Biochemist: The target is the Methanobacteriaceae UPF0200 protein HVN34_04175, or possibly one domain of it: MKVIGVTGMPGSGKGIVAGVAKSLGYEIIRMGDVIREEAKKRNAKIGDTAVQLRKDYGEFVVAERCIQKIKDISKDSSNHSDLFIIEGIRSPFEVEMFRENFPGFKVLSVNSSPDTRFRRLLNRKRADDSLDKSEFESRDKRELKFGIGEVIARADYMVPNEGSIKRFKNTIRSILNNGM

The starting minibinder is: GPTEEDYENFKNQKKFLESLLKYVTKSYNKYKSLPKTKKSLFRYEVSLDAIKKTLERMEKLIEDFLKL

Co-folded model of the target and the binder:
Amino acid sequence: MKVIGVTGMPGSGKGIVAGVAKSLGYEIIRMGDVIREEAKKRNAKIGDTAVQLRKDYGEFVVAERCIQKIKDISKDSSNHSDLFIIEGIRSPFEVEMFRENFPGFKVLSVNSSPDTRFRRLLNRKRADDSLDKSEFESRDKRELKFGIGEVIARADYMVPNEGSIKRFKNTIRSILNNGM
Amino acid sequence: GPTEEDYENFKNQKKFLESLLKYVTKSYNKYKSLPKTKKSLFRYEVSLDAIKKTLERMEKLIEDFLKL
């Protein structure tokens, strides 16, 4: 079993890492899906559920549920790879939990400047919803309050995503095949 | 031992961490000026310490490579 964590600030390109990993046979576990699934069960808004779930069960609840998902998939006797990506790690408590449960757990940080990340989110927002710079900064502040700065700083691999998407994908493919 | 590729990676990581340090420091200083931020400040302070210590490690790795 090989489990790799992926972190990065909003708009850094974590979804591209998940896409490349999926094409290489990785199972993708999204931490945000834990919140979405719980919100559906509670018939509640995602934001309210994110706060309440942690209040009810503590800071480790999302990580614990991701660990259980991986264990359940691994017990299934169907043909699957023992390769997992956990996407959306934001807290050093989550990293600790994954390291305790998965021998050889490593963290990959996807690194983009605030200007690049804002430009990417702005382009997506024109298609989907509205975003201004104040909202962008508030989202970053929230991630920093969770401790994502520490997770990024202590990552085992740091990969820049500032230029060519093709080059970034190739770098990720190389790391996932050879480096991790 | 470190290769030319390792050296380039260390330089890229240092450049990114310097930018991250500047960004987190700006956010910390803005947040520090607000009342009732004691708990949130702790997580910023831990993040800043981790960034600085990793930068020191990157600087040492680069320095050691250049001595070879």

Where do they meet?

Structural biologist: The binder's first helix lies along target Met158, Ile152, Pro114 and Leu144, and its second along Phe93, Lys145, Glu150 and Ala153. The structures are modelled, so every binding effect is a prediction rather than a measurement.

Biochemist: Binder Leu20 rests against target Ile152. How does predicted affinity change with L20N?

Structural biologist: It falls sharply, and no reliable pose emerges. A polar amide probably suits this hydrophobic patch poorly.

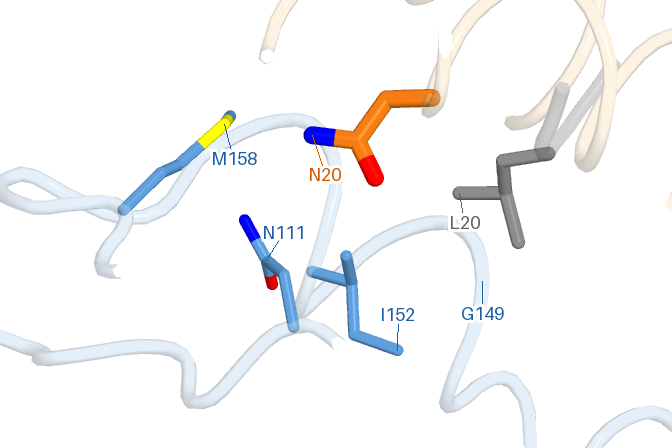
L20N overlaid on the earlier pose near target Ile152, with the old side chain gray, the new one orange and target residues blue. Only one of the repeated predictions is pictured each time, with dashes for its possible hydrogen bonds; the text follows the consensus of the predictions, so the two can differ.

Biochemist: Binder Leu17 touches target Met158. Will L17Q let it engage more strongly?

Structural biologist: No, far less strongly in the prediction, with placement uncertain. Met158 seems to need a nonpolar partner here.

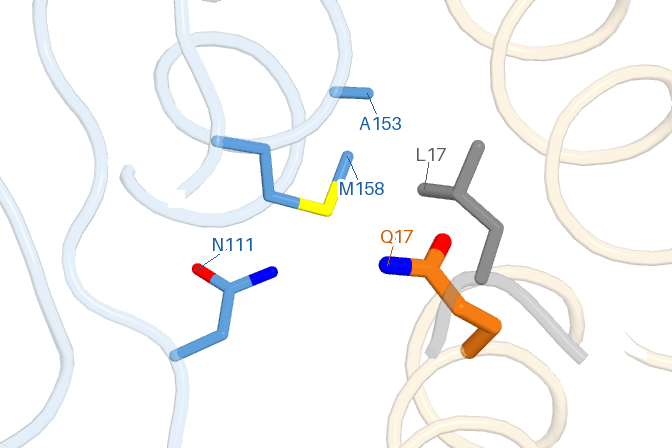
L17Q near target Ala153 and Met158.

Biochemist: Binder Thr54 hydrogen-bonds to the backbone of target Ala153. Is T54M a worse binder than the baseline?

Structural biologist: Yes, it is predicted to bind much worse, without a settled pose. Methionine lacks the hydroxyl and may be too long.

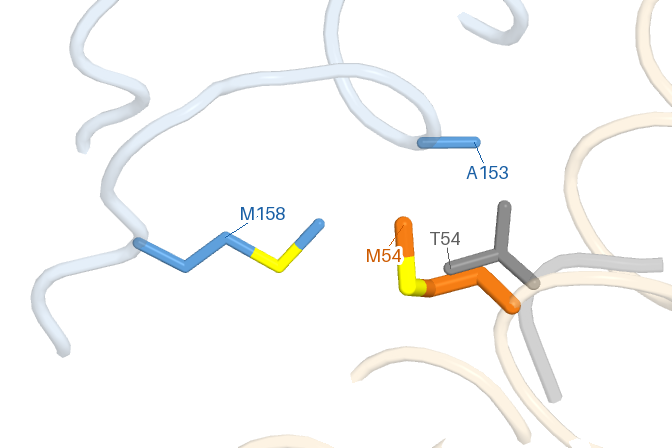
T54M beside target Ala153 and Met158.

Biochemist: Binder Arg43 lies against target Phe93, Lys145 and Phe146. Is R43K expected to enhance or reduce affinity?

Structural biologist: It is expected to reduce it, and the pose becomes uncertain. Lysine keeps the charge, so arginine's flat guanidinium group may matter.

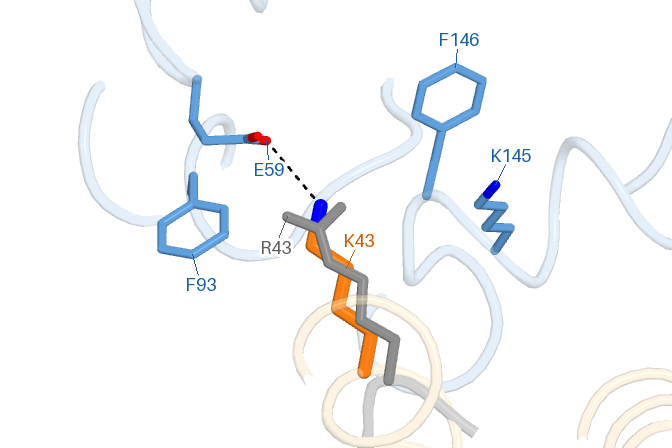
R43K among target Phe93, Lys145 and Phe146.

Biochemist: Binder Gln13 contacts target Met158. With Q13N, does the binder hold on any differently?

Structural biologist: Yes, its predicted hold is far better. Asn13 hydrogen-bonds to target Asn111 and the Met158 backbone, and touches Met158 and Pro160. Binder Asn9 and Asn12 also reach Pro160, so the shorter amide may let the helix sit closer. This becomes the baseline.

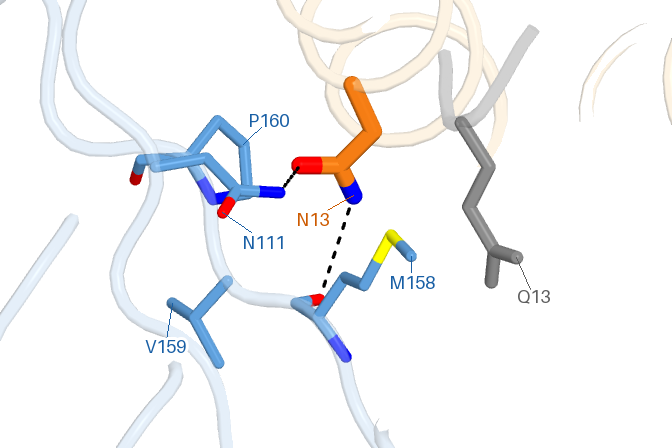
Q13N with target Asn111, Met158 and Pro160.

Biochemist: Binder Ser47 nestles against target Gly149 and Glu150, hydrogen-bonding to the latter's backbone. What does S47Y do?

Structural biologist: Predicted affinity drops steeply, leaving no dependable pose. There is probably no room for a ring so near the target backbone.

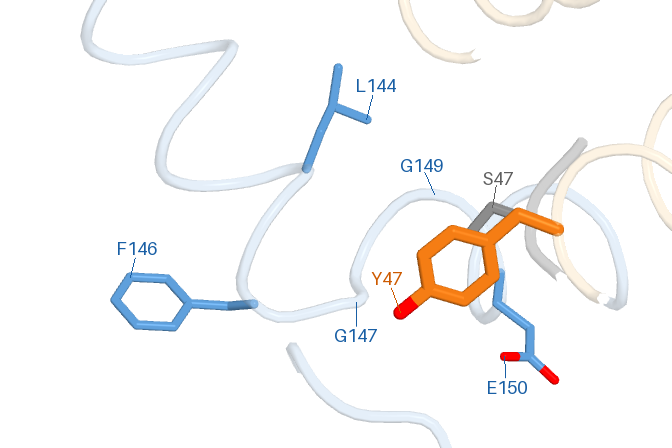
S47Y beside target Gly149 and Glu150.

Biochemist: Binder Phe16 covers target Asn111, Ser112 and Ile152. Will F16T strengthen engagement?

Structural biologist: No, modelled engagement is far weaker and the placement unclear. Threonine is likely too small to cover that surface.

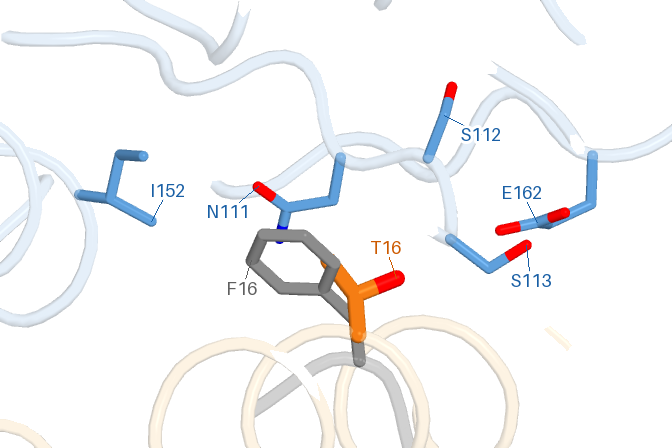
F16T near target Asn111, Ser112 and Ile152.

Biochemist: Binder Ser19 only grazes target Pro114. Is S19Y worse than the baseline?

Structural biologist: Yes, predicted binding is much worse. Tyr19 meets Pro114 and hydrogen-bonds to target Asp140, while binder Arg43 loses target Gly147. Accommodating the ring may disturb the fit elsewhere.

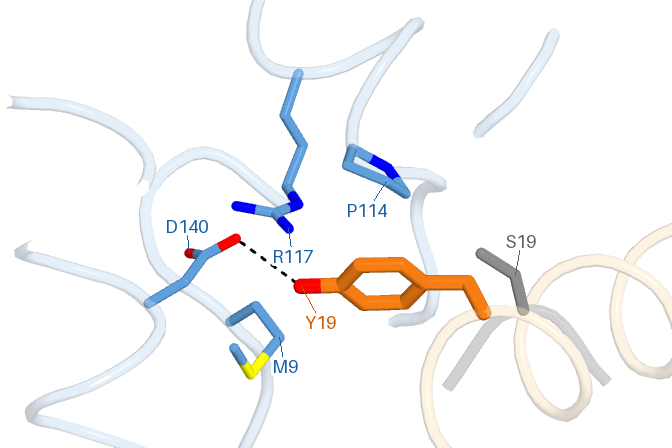
S19Y with target Pro114 and Asp140.

Biochemist: Leu34, in the binder's loop, has no lasting target contact. Should L34A enhance or reduce affinity?

Structural biologist: It is expected to enhance it, and joins Q13N in the baseline. Ala34 makes no lasting contact either. Binder Lys30 no longer sits near target Lys141, perhaps easing repulsion, but any explanation is indirect.

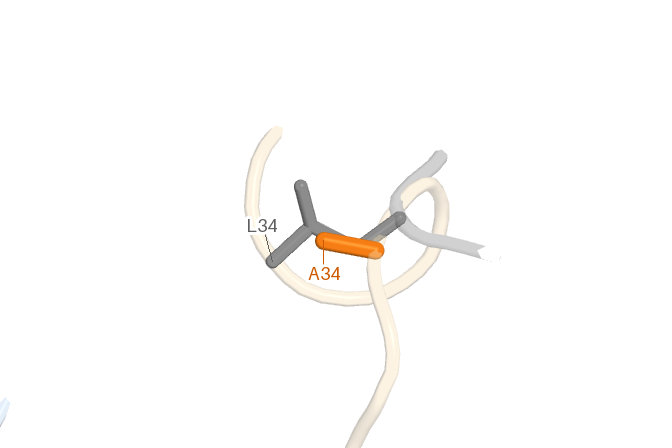
L34A, with the old binder overlaid on the new pose and no target residue close enough to draw.

Biochemist: Back at binder Phe16, which lies over target Asn111, Ser112 and Ile152, does F16P alter the hold?

Structural biologist: Yes, the predicted hold weakens greatly. Pro16 keeps only Asn111, and binder Ala50 loses target Arg154. Like threonine, proline probably covers too little surface, and it may also kink the helix.

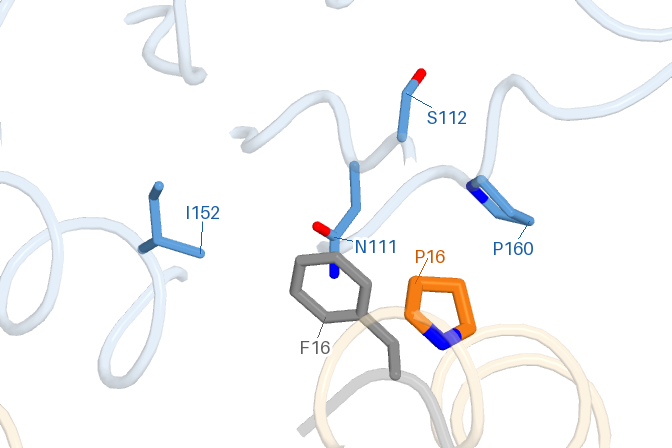
F16P near target Asn111, Ser112 and Ile152.

Biochemist: Binder Glu63, on the second helix, lacks a steady target partner. How does affinity respond to E63K?

Structural biologist: Predicted affinity falls a long way. Lys63 finds no partner, and binder Ser40 loses target Lys145. The contacts don't explain so large an effect.

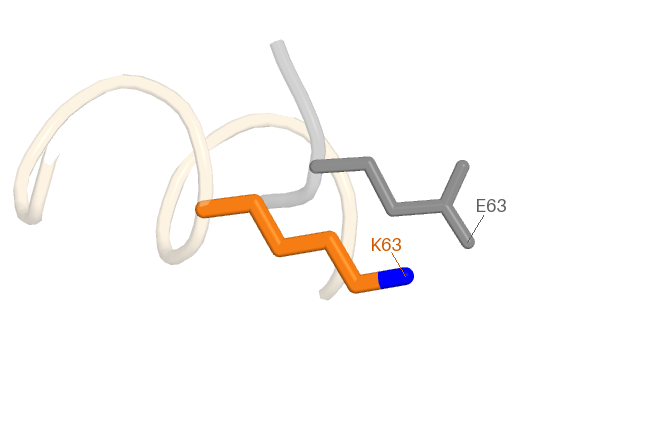
E63K, with no target residue close enough to draw.

Biochemist: Binder Ser27 brushes target Lys141 and Leu144. Will S27P give stronger engagement?

Structural biologist: No, it is predicted to be far weaker. Pro27 brushes only Lys141, although binder Tyr23 and Tyr44 gain contacts. Lacking a backbone amide hydrogen, proline probably distorts the helix.

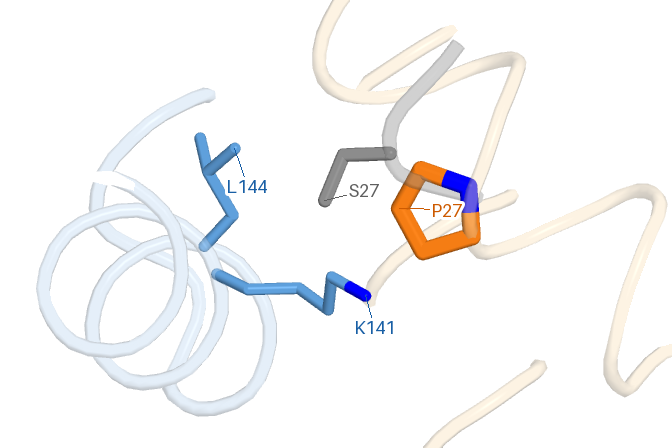
S27P near target Lys141 and Leu144.

Biochemist: Is S27T, at that same serine, worse than the baseline?

Structural biologist: Yes, it is predicted to bind worse, even though Thr27 settles against target Leu144. Its branched side chain may suit the helix less well.

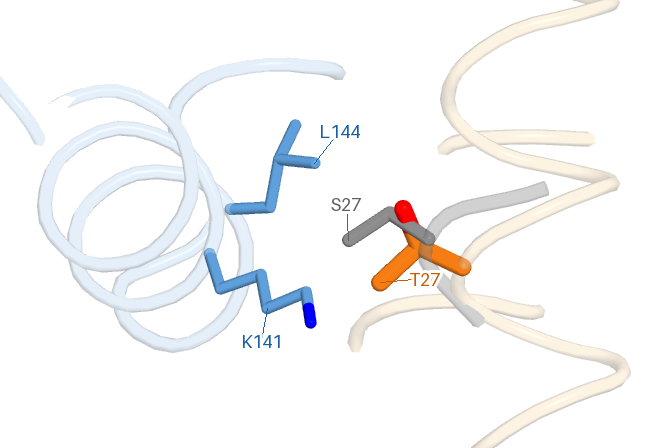
S27T near target Lys141 and Leu144.

Biochemist: Binder Val46 touches target Glu150. Is V46R expected to enhance or reduce affinity?

Structural biologist: It is expected to enhance it, so this mutation is carried forward too. Arg46 forms a salt bridge with Glu150 and reaches target Phe93, while binder Arg43 gains a hydrogen bond to the target Phe146 backbone. These gains apparently outweigh the like charge of nearby target Arg154.

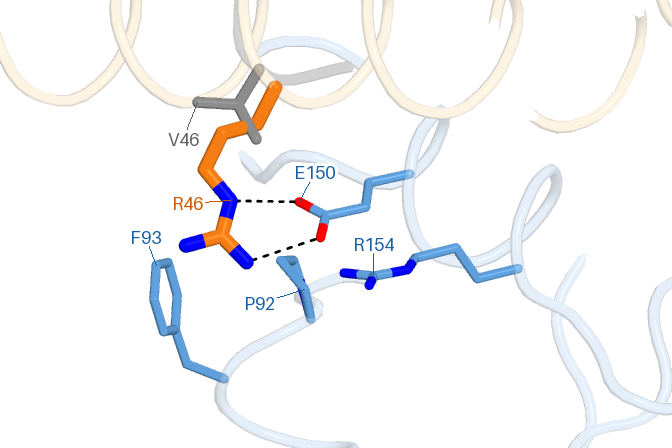
V46R among target Phe93, Glu150 and Arg154.

Biochemist: If R46P replaces that salt-bridging arginine, does the hold change?

Structural biologist: Yes, the modelled hold loosens greatly. Pro46 still touches target Glu150, but the bridge and the Phe93 contact disappear. Contacts shift along both binder helices, suggesting backbone distortion as well.

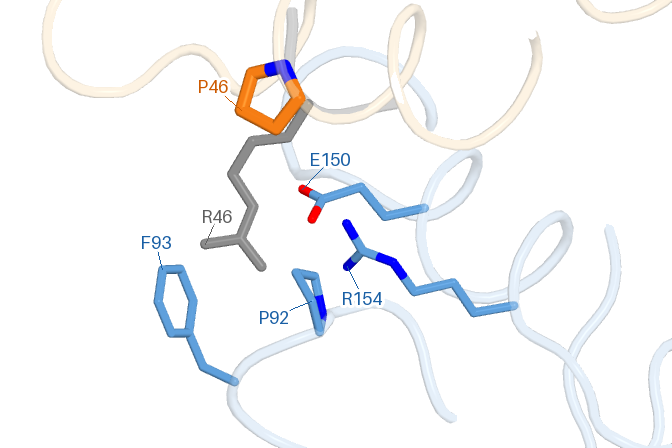
R46P among target Phe93, Glu150 and Arg154.

Biochemist: What happens to affinity if R46Y replaces the same arginine instead?

Structural biologist: Predicted affinity falls. Tyr46 only skims target Glu150, and binder Arg43 loses its hydrogen bond to the target backbone. A neutral ring seemingly cannot replace the charge pair.

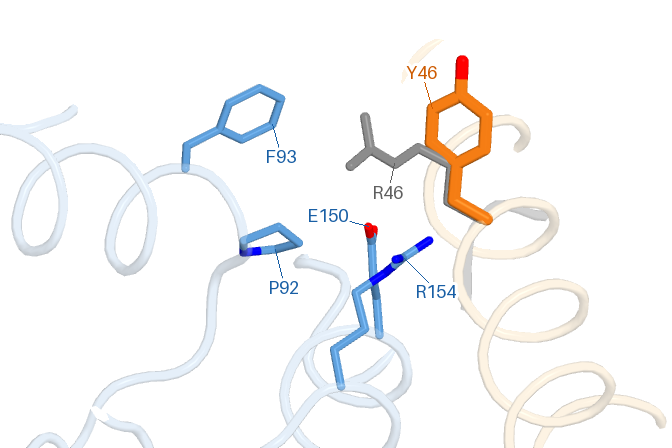
R46Y among target Phe93, Glu150 and Arg154.

Biochemist: Binder Asn13 hydrogen-bonds to target Asn111 and Met158. Will the reversal N13Q strengthen engagement?

Structural biologist: No, predicted engagement is about as strong, and the baseline keeps Asn13. Gln13 touches Met158 but loses both hydrogen bonds and the Pro160 contact. Given the large gain at the earlier step, the intervening mutations may compensate, though the contacts don't settle it.

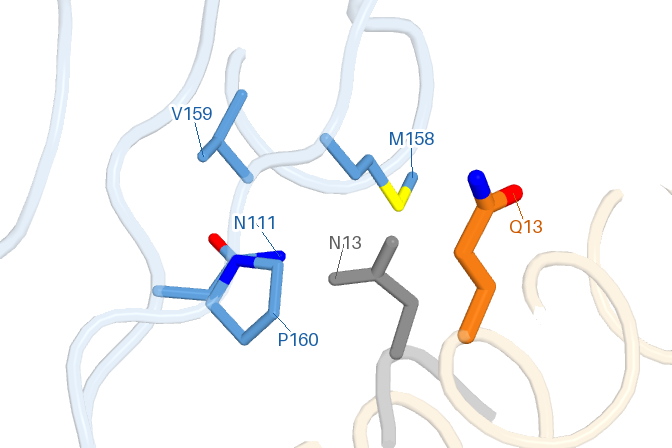
N13Q with target Asn111, Met158 and Pro160.

Biochemist: Binder Arg43 now pairs with target Glu59 and lies against Phe93 and Phe146. Is R43G worse than the baseline?

Structural biologist: Yes, predicted binding is far worse. Gly43 has no lasting contact, and binder Lys39, Ser40 and Arg46 lose interactions too. The arginine probably anchors this region, and glycine may also loosen the helix.

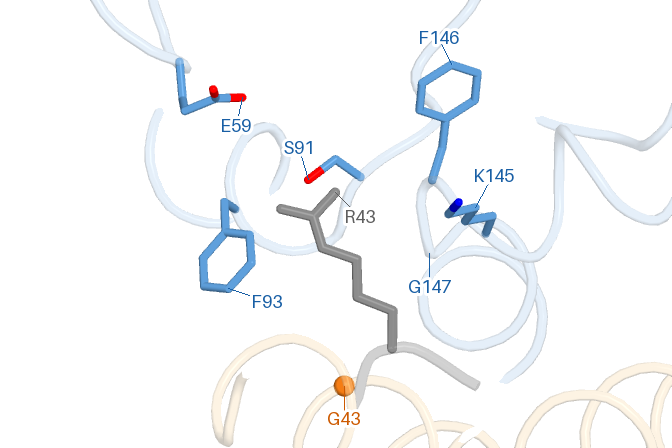
R43G among target Glu59, Phe93 and Phe146.

Biochemist: Which design comes out best overall?

Structural biologist: Q13N/L34A/V46R, predicted to bind far better than the start, with a confidently modelled interface: GPTEEDYENFKNNKKFLESLLKYVTKSYNKYKSAPKTKKSLFRYERSLDAIKKTLERMEKLIEDFLKL

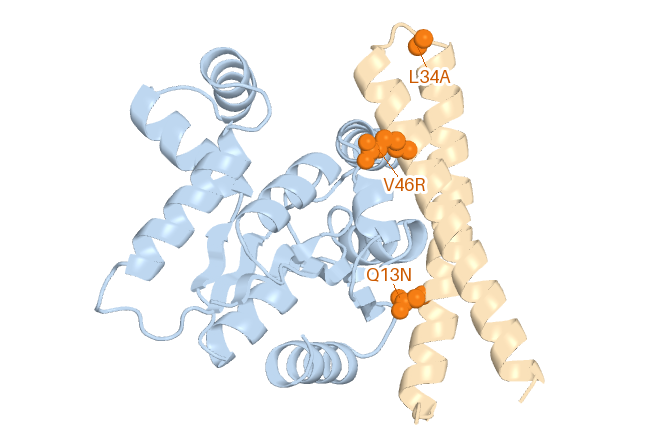
The final complex, with the target pale blue, the binder pale orange and the changed side chains as orange spheres.

Biochemist: So what does this target want from a binder?

Structural biologist: On the binder's first helix, the predictions favor large nonpolar side chains: Phe16 and Leu20 against target Ile152, and Leu17 against Met158. Beside them, binder Asn13 supplies a short hydrogen-bonding amide, although its advantage seems to depend on the surrounding sequence.

On the second helix, they favor arginines at 43 and 46, pairing with target Glu59 and Glu150 while sharing Phe93. Small hydroxyl side chains, binder Ser47 and Thr54, suit the target backbone at Glu150 and Ala153. In the binder's loop, alanine is preferred to leucine at 34.

They disfavor polar replacements in the hydrophobic patch, bulky rings at binder positions 19 and 47, proline or glycine at the helical positions tried, and charge reversal at binder Glu63. An added contact alone does not ensure better predicted binding.